# Changing a nanobody against a Mesorhizobium DUF6916 protein

The target was a DUF6916 domain-containing protein from Mesorhizobium, possibly just one domain of it.

Target sequence: MASVSDFEQGQTFTIEAGGRQIPLELSAVKPIAASPRPGGGFSLLFKGPRDIALPQATYLFTGESGSHEIFIVPVAADATGRLYEAVFN

The binder was a nanobody, numbered here sequentially rather than by an antibody convention.

Starting sequence: QVQLVESGGGLVQAGGSLRLSCGASGTSVSLYDMGWYRQASGKQRELVASIFLDGDIYYADSVKGRFTISRDNAKNTVYLQMNSLKPEDTAVYYCKASSYPGGDYNKYWGQGTQVTVSS

Co-folded model of the target and the binder:
Amino acid sequence: MASVSDFEQGQTFTIEAGGRQIPLELSAVKPIAASPRPGGGFSLLFKGPRDIALPQATYLFTGESGSHEIFIVPVAADATGRLYEAVFN
Amino acid sequence: QVQLVESGGGLVQAGGSLRLSCGASGTSVSLYDMGWYRQASGKQRELVASIFLDGDIYYADSVKGRFTISRDNAKNTVYLQMNSLKPEDTAVYYCKASSYPGGDYNKYWGQGTQVTVSS
């Protein structure tokens, strides 16, 4: 049910994992060319804390304007944080 | 410019082993977070293992203890050693290179190599 219009770069979401509330910042929203998804495909990039490694899974992302179930995959890690990607294709 | 080529796939009986290779050209594997993904017929592509620039390694629960990812910078190659293979490991396996310079996320995919595990 998620639409690209539900997401804007800079939004902060919270997920619950291991009894903790974990903040994730939406650092990028990118369209996907040649997607079969009605209305077009897109990907989301989330940045989370360096000291918490989230496994690939579907999480409930809670933001200011609502909640979304989003499957994320860990894709990068550096000294400043960890990056996760969601693909709606 | 950046190209990734997987090799080492094939047909193997359950319980067997394979080693996949991902050779890079046009760049160095030492500059990327590297990952192996797989896609079984009719299913979504899933992450199998990653080796990050900071040295962290991730394995999907379904492969922990059986698969090992490694990076050989001198050969510009990333490997996936797959032991104790099961029929449910049957899939096309893809190598992925990704980087996050200055907040820009870049990714590159190989064309894939088929792994088939017979019962």

The starting site centered on a nonpolar stretch of the target, Val73 to Ala77, with Leu45, Leu83 and the charged Arg50, Arg82 and Glu85 nearby. All structures, and every gain, loss or tie described here, were computed rather than measured. Each step changed the parent, meaning the best design up to that point.

## Step 1: K96R

The binder's Lys96, in CDR3, formed a salt bridge with the target's Glu85. With arginine installed, the design was predicted to be an equivalent binder, and the parent stayed. Arg96 kept the bridge, suggesting that either positive side chain could serve this carboxylate.

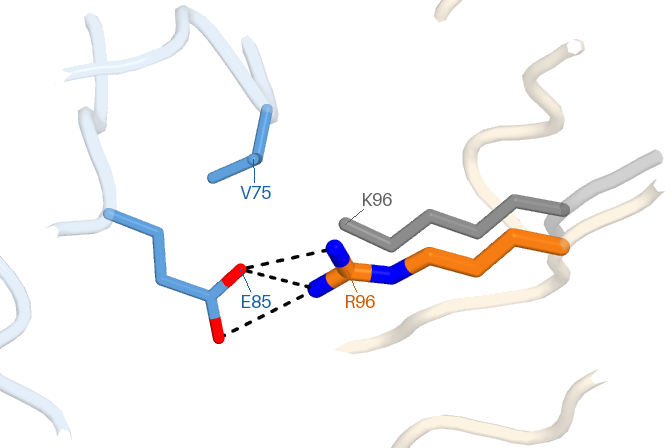
K96R beside the target's Val75 and Glu85, with the old side chain gray, the new one orange and target residues blue. Only one of the repeated predictions is pictured each time, with dashes for its possible hydrogen bonds; the text goes by what most predictions agree on, which may be fewer bonds.

## Step 2: Y58W

The binder's Tyr58, in CDR2, lay against the target's Pro55 and Pro74 and hydrogen-bonded to the backbone of its Gln56. With tryptophan, the modelled interaction was far poorer than the parent's. No reliable binding arrangement emerged, perhaps because the larger double ring could not fit by the prolines.

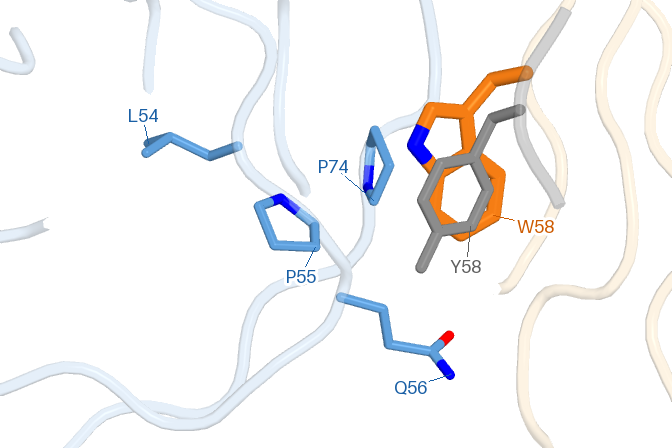
Y58W with the target's Leu54, Pro55, Gln56 and Pro74.

## Step 3: Y58Q

The same tyrosine, spanning both target prolines, next became glutamine. This binder was predicted to grip about as well as the parent, which was retained. Gln58 kept only the Pro74 contact, while the binder's Asp33 gained a hydrogen bond to the target's Ala77 backbone. An aromatic ring thus seemed optional, provided the replacement fitted.

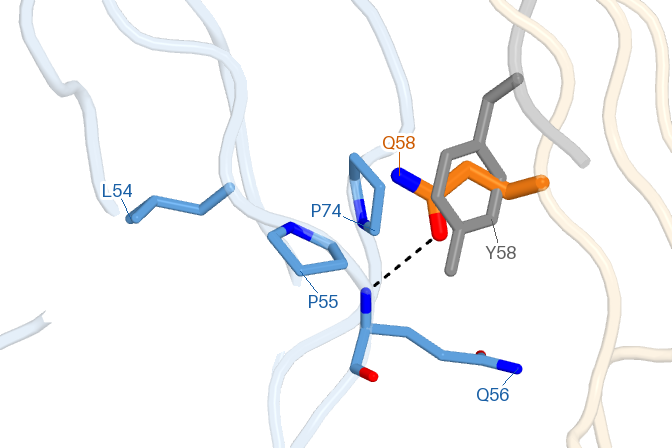
Y58Q with the target's Leu54, Pro55, Gln56 and Pro74.

## Step 4: S98W

The binder's Ser98, in CDR3, hydrogen-bonded to the backbone of the target's Val75. S98W greatly weakened predicted binding. The variant could not be placed with confidence. A serine that close to the target's backbone probably left little room for an indole ring.

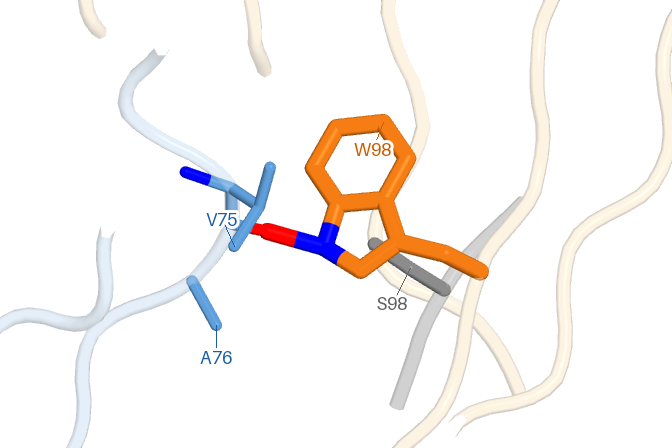
S98W near the target's Val75 and Ala76.

## Step 5: D33S

The binder's Asp33, in CDR1, rested against the target's Ala76. For the serine variant, computed binding remained essentially unchanged, so the parent stood. Ser33 only grazed the target's Val75 and Ala76. Alanine offers a carboxylate no charged partner, so presumably little was given up.

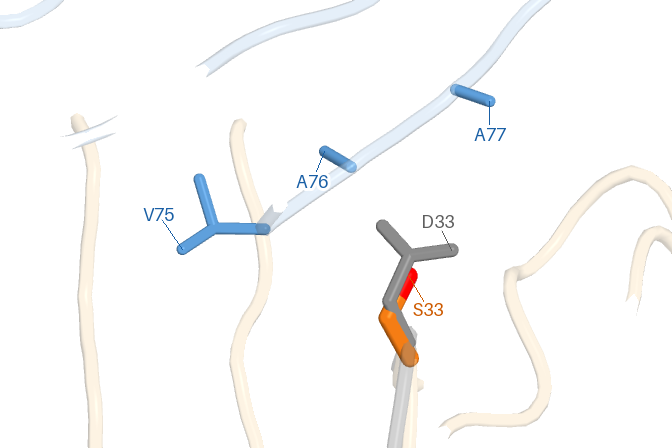
D33S beside the target's Val75, Ala76 and Ala77.

## Step 6: F52G

The binder's Phe52, in CDR2, covered the target's Pro74, Val75, Ala76 and Ala77. With glycine in its place, the design was predicted to be a far inferior binder. No dependable complex was found, suggesting that this parent relied on the ring to cover that nonpolar stretch.

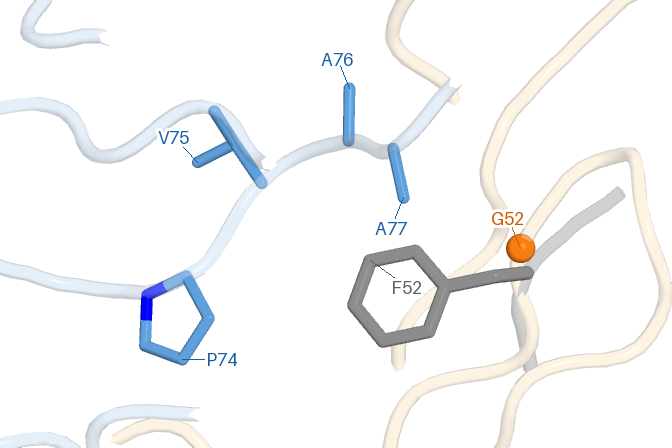
F52G with the target's Pro74 through Ala77.

## Step 7: D56Q

The binder's Asp56, in CDR2, formed salt bridges with the target's Arg50 and Arg82. With neutral glutamine, the modelled interaction roughly equaled that of the parent, which stayed. The new side chain merely brushed Arg50. The bridges may have been worth little, as is common where water competes for exposed charges.

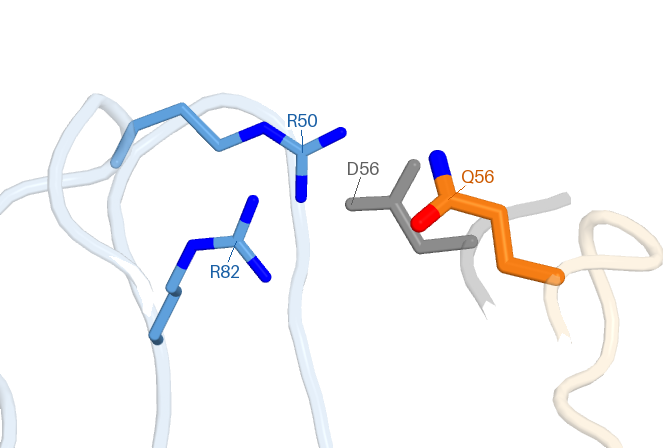
D56Q with the target's Arg50 and Arg82.

## Step 8: F52L

Leucine replaced the binder's Phe52, the ring over the target's Pro74 to Ala77. The predicted grip was far worse. Again the model gave no trustworthy placement, so hydrophobicity alone was apparently not enough in this parent.

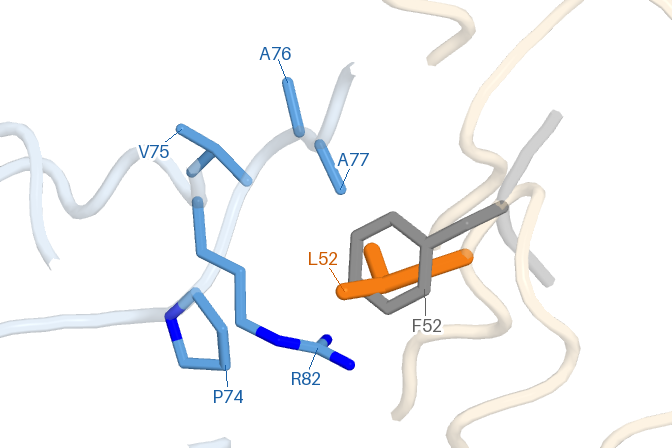
F52L with the target's Pro74 through Ala77 and Arg82.

## Step 9: K96Y

Tyrosine replaced the binder's Lys96, the partner of the target's Glu85. K96Y weakened computed binding, and the binder's position became uncertain. Since arginine had been tolerated, losing the positive charge was a likely cause, although the rigid ring might also have fitted poorly.

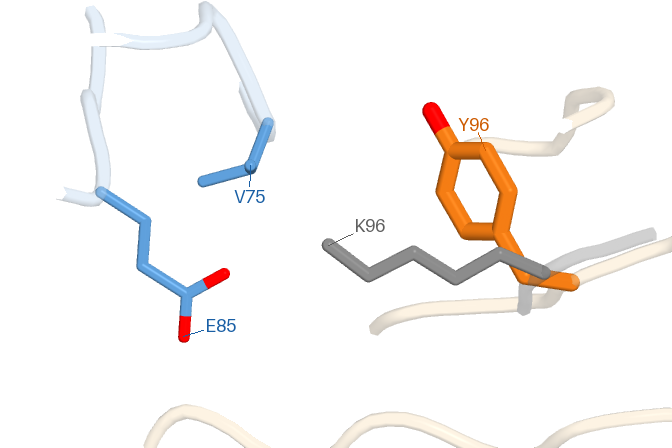
K96Y near the target's Val75 and Glu85.

## Step 10: F52I

The binder's Phe52, lying along the target's Pro74 to Ala77, became isoleucine. For this variant, predicted binding deteriorated sharply. No convincing arrangement was found. Like leucine, isoleucine probably could not reproduce the broad, flat contact that the ring made in this parent.

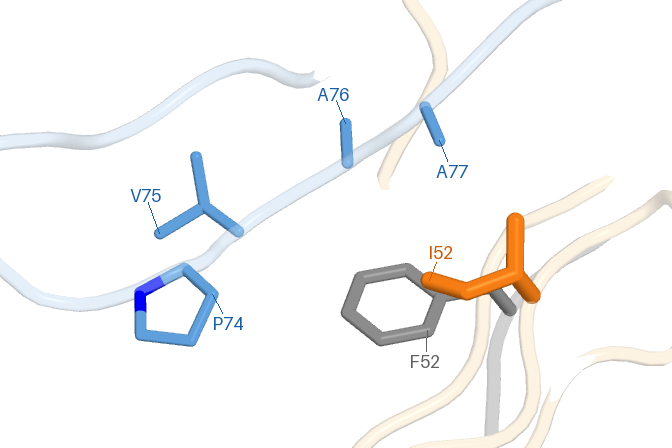
F52I with the target's Pro74 through Ala77.

## Step 11: K107S

The binder's Lys107, in CDR3, formed a salt bridge with the target's Glu85, as Lys96 did. With serine installed, the design was predicted to be a superior binder and became the new parent.

Ser107 had no stable contact of its own, but the whole binder shifted. Its framework Glu46 met the target's Phe71, and its Tyr100 gained contact with the target's Ala76 and a hydrogen bond to Lys47. Meanwhile, the binder's Phe52 loosened from the target's Val75. Removing the second lysine at Glu85 may have freed the nanobody to settle more favorably.

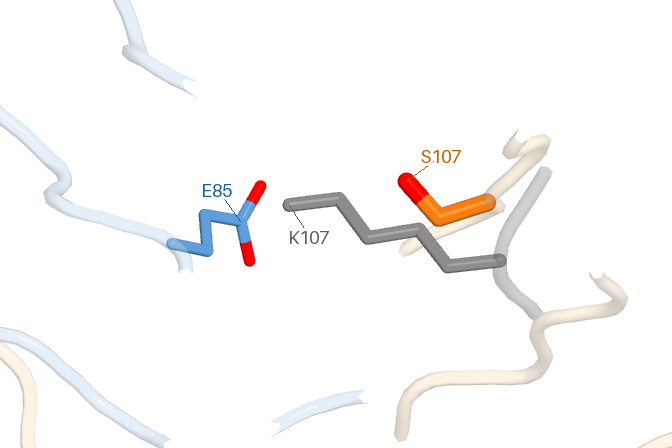
K107S beside the target's Glu85.

## Step 12: S30R

The binder's Ser30, in CDR1, had no lasting contact with the target. With arginine, the modelled interaction was about equal to the parent's, and the change was not kept. Arg30 found no partner either, so this position probably lay outside the interface.

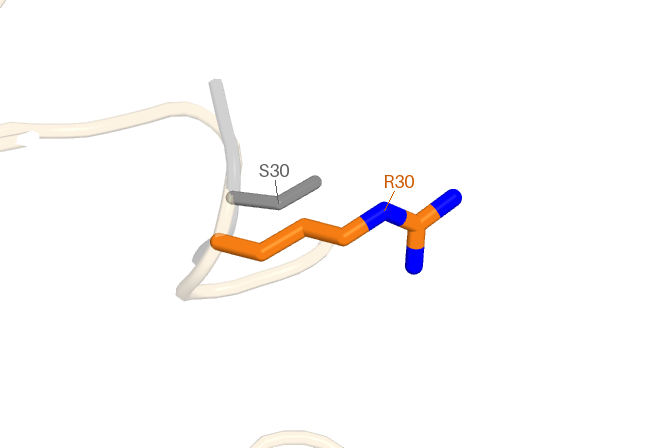
S30R, with no target residue close enough to be drawn.

## Step 13: Y105V

The binder's Tyr105, in CDR3, nestled among the target's Leu45, Val75, Ala76 and Leu83 and made a backbone hydrogen bond to its Lys30. With valine, the binder was expected to grip less well. Val105 kept only the hydrogen bond, and the binder shifted, losing its framework contacts with the target's Phe71. Valine was probably too short to fill the hydrophobic patch.

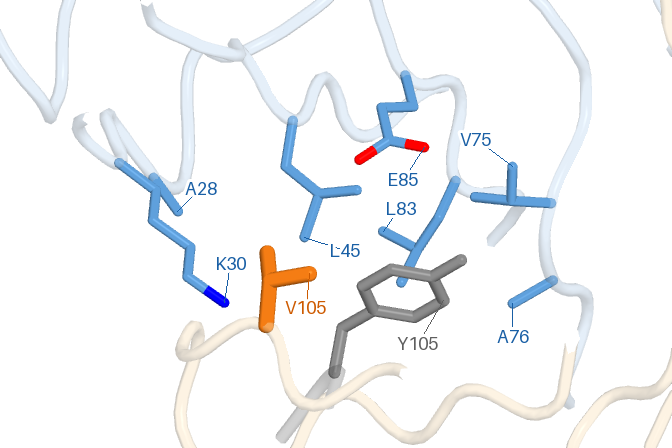
Y105V with the target's Lys30, Leu45, Val75, Ala76, Leu83 and neighboring residues.

## Step 14: Y105T

Threonine next replaced the binder's Tyr105 on that same nonpolar patch. Y105T weakened predicted binding. As with valine, the backbone bond to the target's Lys30 survived while the packing vanished and the binder moved off the target's Phe71. Two short side chains of different polarity behaved alike, pointing to the missing ring as the cause.

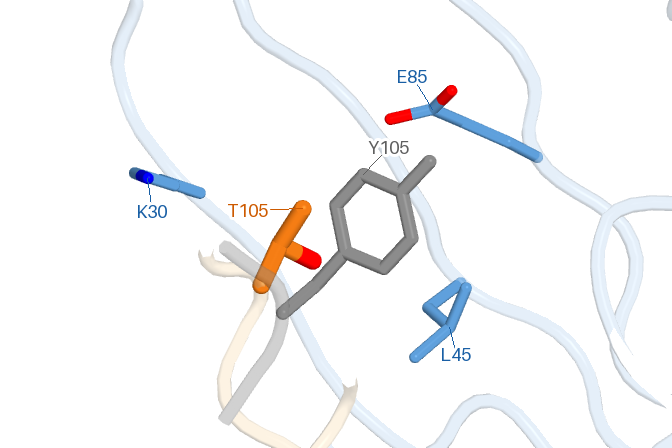
Y105T with the target's Lys30, Leu45 and Glu85, the old binder overlaid on the new arrangement.

## Step 15: Y100K

The binder's Tyr100, in CDR3, lay against the target's Ala76, Ala77, Asp78 and Leu83 and hydrogen-bonded to its Lys47. For the lysine variant, computed binding deteriorated greatly. No reliable complex emerged. Lysine might have paired with Asp78, but it lacked the ring's packing surface and could have been repelled by the target's Lys47.

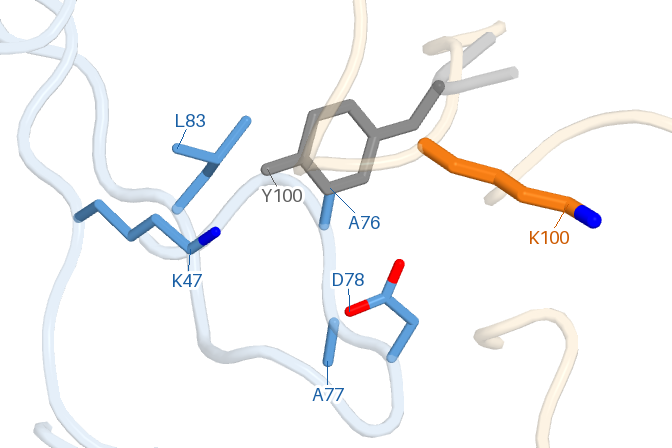
Y100K with the target's Lys47, Ala76, Ala77, Asp78 and Leu83.

## Step 16: G103R

The binder's Gly103, in CDR3, made only a glancing contact with the target's Asp78. With arginine installed, the design was predicted to be an inferior binder. Arg103 instead skimmed the target's Gln9, Glu25 and Ser27, and the binder shifted, loosening its contacts with the target's Phe71 and Lys47. The loop may have needed glycine's small size or backbone freedom.

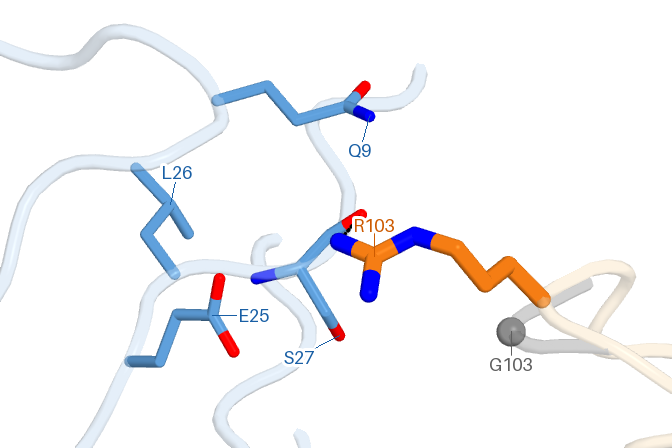
G103R with the target's Gln9, Glu25, Leu26 and Ser27, the old binder overlaid on the new arrangement.

## Step 17: F52G

Glycine again replaced the binder's Phe52, which in the parent carrying K107S only brushed the target's Val75. The modelled interaction was far better than the parent's, and this variant became the new parent.

Gly52 made no persistent contact, and the binder's Tyr100 lost its hydrogen bond to the target's Lys47, so the contacts did not explain the gain. Possibly the ring, useful in the starting arrangement, had become an obstacle after the shift. The same change had been strongly unfavorable in step 6, so its predicted effect depended on the rest of the binder.

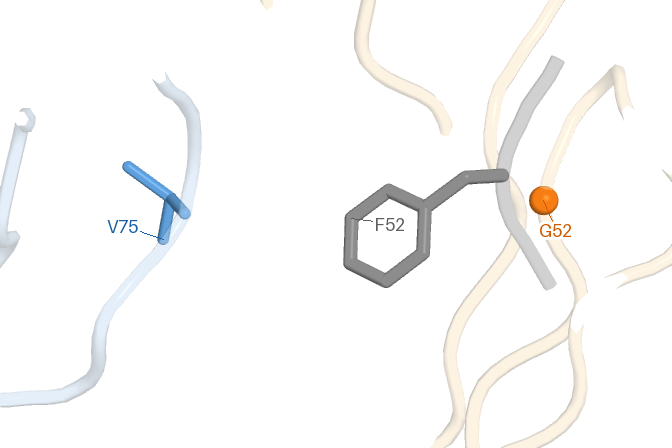
F52G near the target's Val75.

## Step 18: S107V

The binder's Ser107 now lay just within reach of the target's Glu85. With valine there, the predicted grip was worse, and the parent stayed. Val107 touched Glu85 just as lightly, and the binder's Gln44 even gained a hydrogen bond to the target's Phe71 backbone. The contacts left the loss unexplained, though a branched, nonpolar group may suit a carboxylate's surroundings less well than serine.

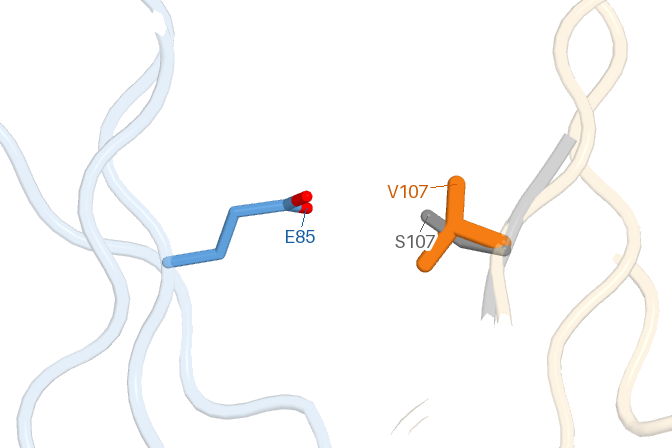
S107V beside the target's Glu85.

## The best design

The best design carried K107S and F52G. It was predicted to bind far better than the starting nanobody, with a confidently modelled interface.

Final sequence: QVQLVESGGGLVQAGGSLRLSCGASGTSVSLYDMGWYRQASGKQRELVASIGLDGDIYYADSVKGRFTISRDNAKNTVYLQMNSLKPEDTAVYYCKASSYPGGDYNSYWGQGTQVTVSS

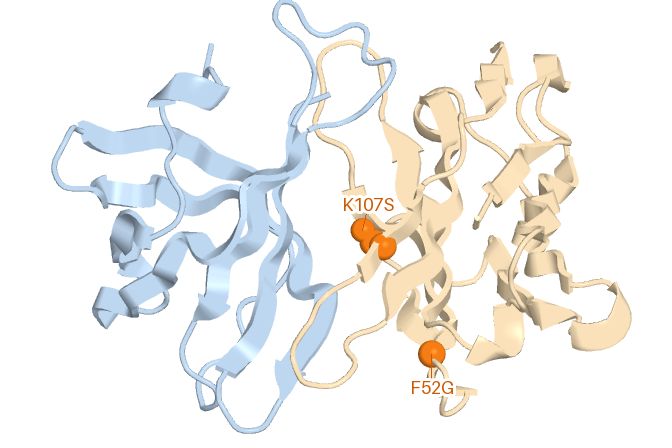
The final complex, with the target pale blue, the binder pale orange and the changed side chains as orange spheres.

## What this target wants from a binder

The predictions favored two large aromatic side chains in the binder's CDR3: Tyr100 over the target's Ala76 to Asp78 and Leu83, and Tyr105 against its Leu45, Val75, Ala76 and Leu83. They also favored a positive charge at binder position 96 facing the target's Glu85, with lysine and arginine comparable in the starting design.

The framework supplied the rest of the modelled interface. The binder's Tyr37 and Leu47 covered the target's Val73, with Leu47 also making a backbone hydrogen bond to the target's Gln56. The binder's Gln44 and Glu46 met the target's Phe71, while its Arg45 lay against the target's Val87 and Asn89, and its Gln39 hydrogen-bonded to the Asn89 backbone. These framework positions were never varied, so their preferences remained untested.

Elsewhere on the binder, the predictions favored small residues: serine over lysine or valine at 107, glycine over arginine at 103, and glycine at 52 once Ser107 was present. They disfavored tryptophan at 58 or 98, tyrosine at 96, lysine at 100, short side chains at 105, and shrinking Phe52 while its ring still covered the target's Pro74 to Ala77.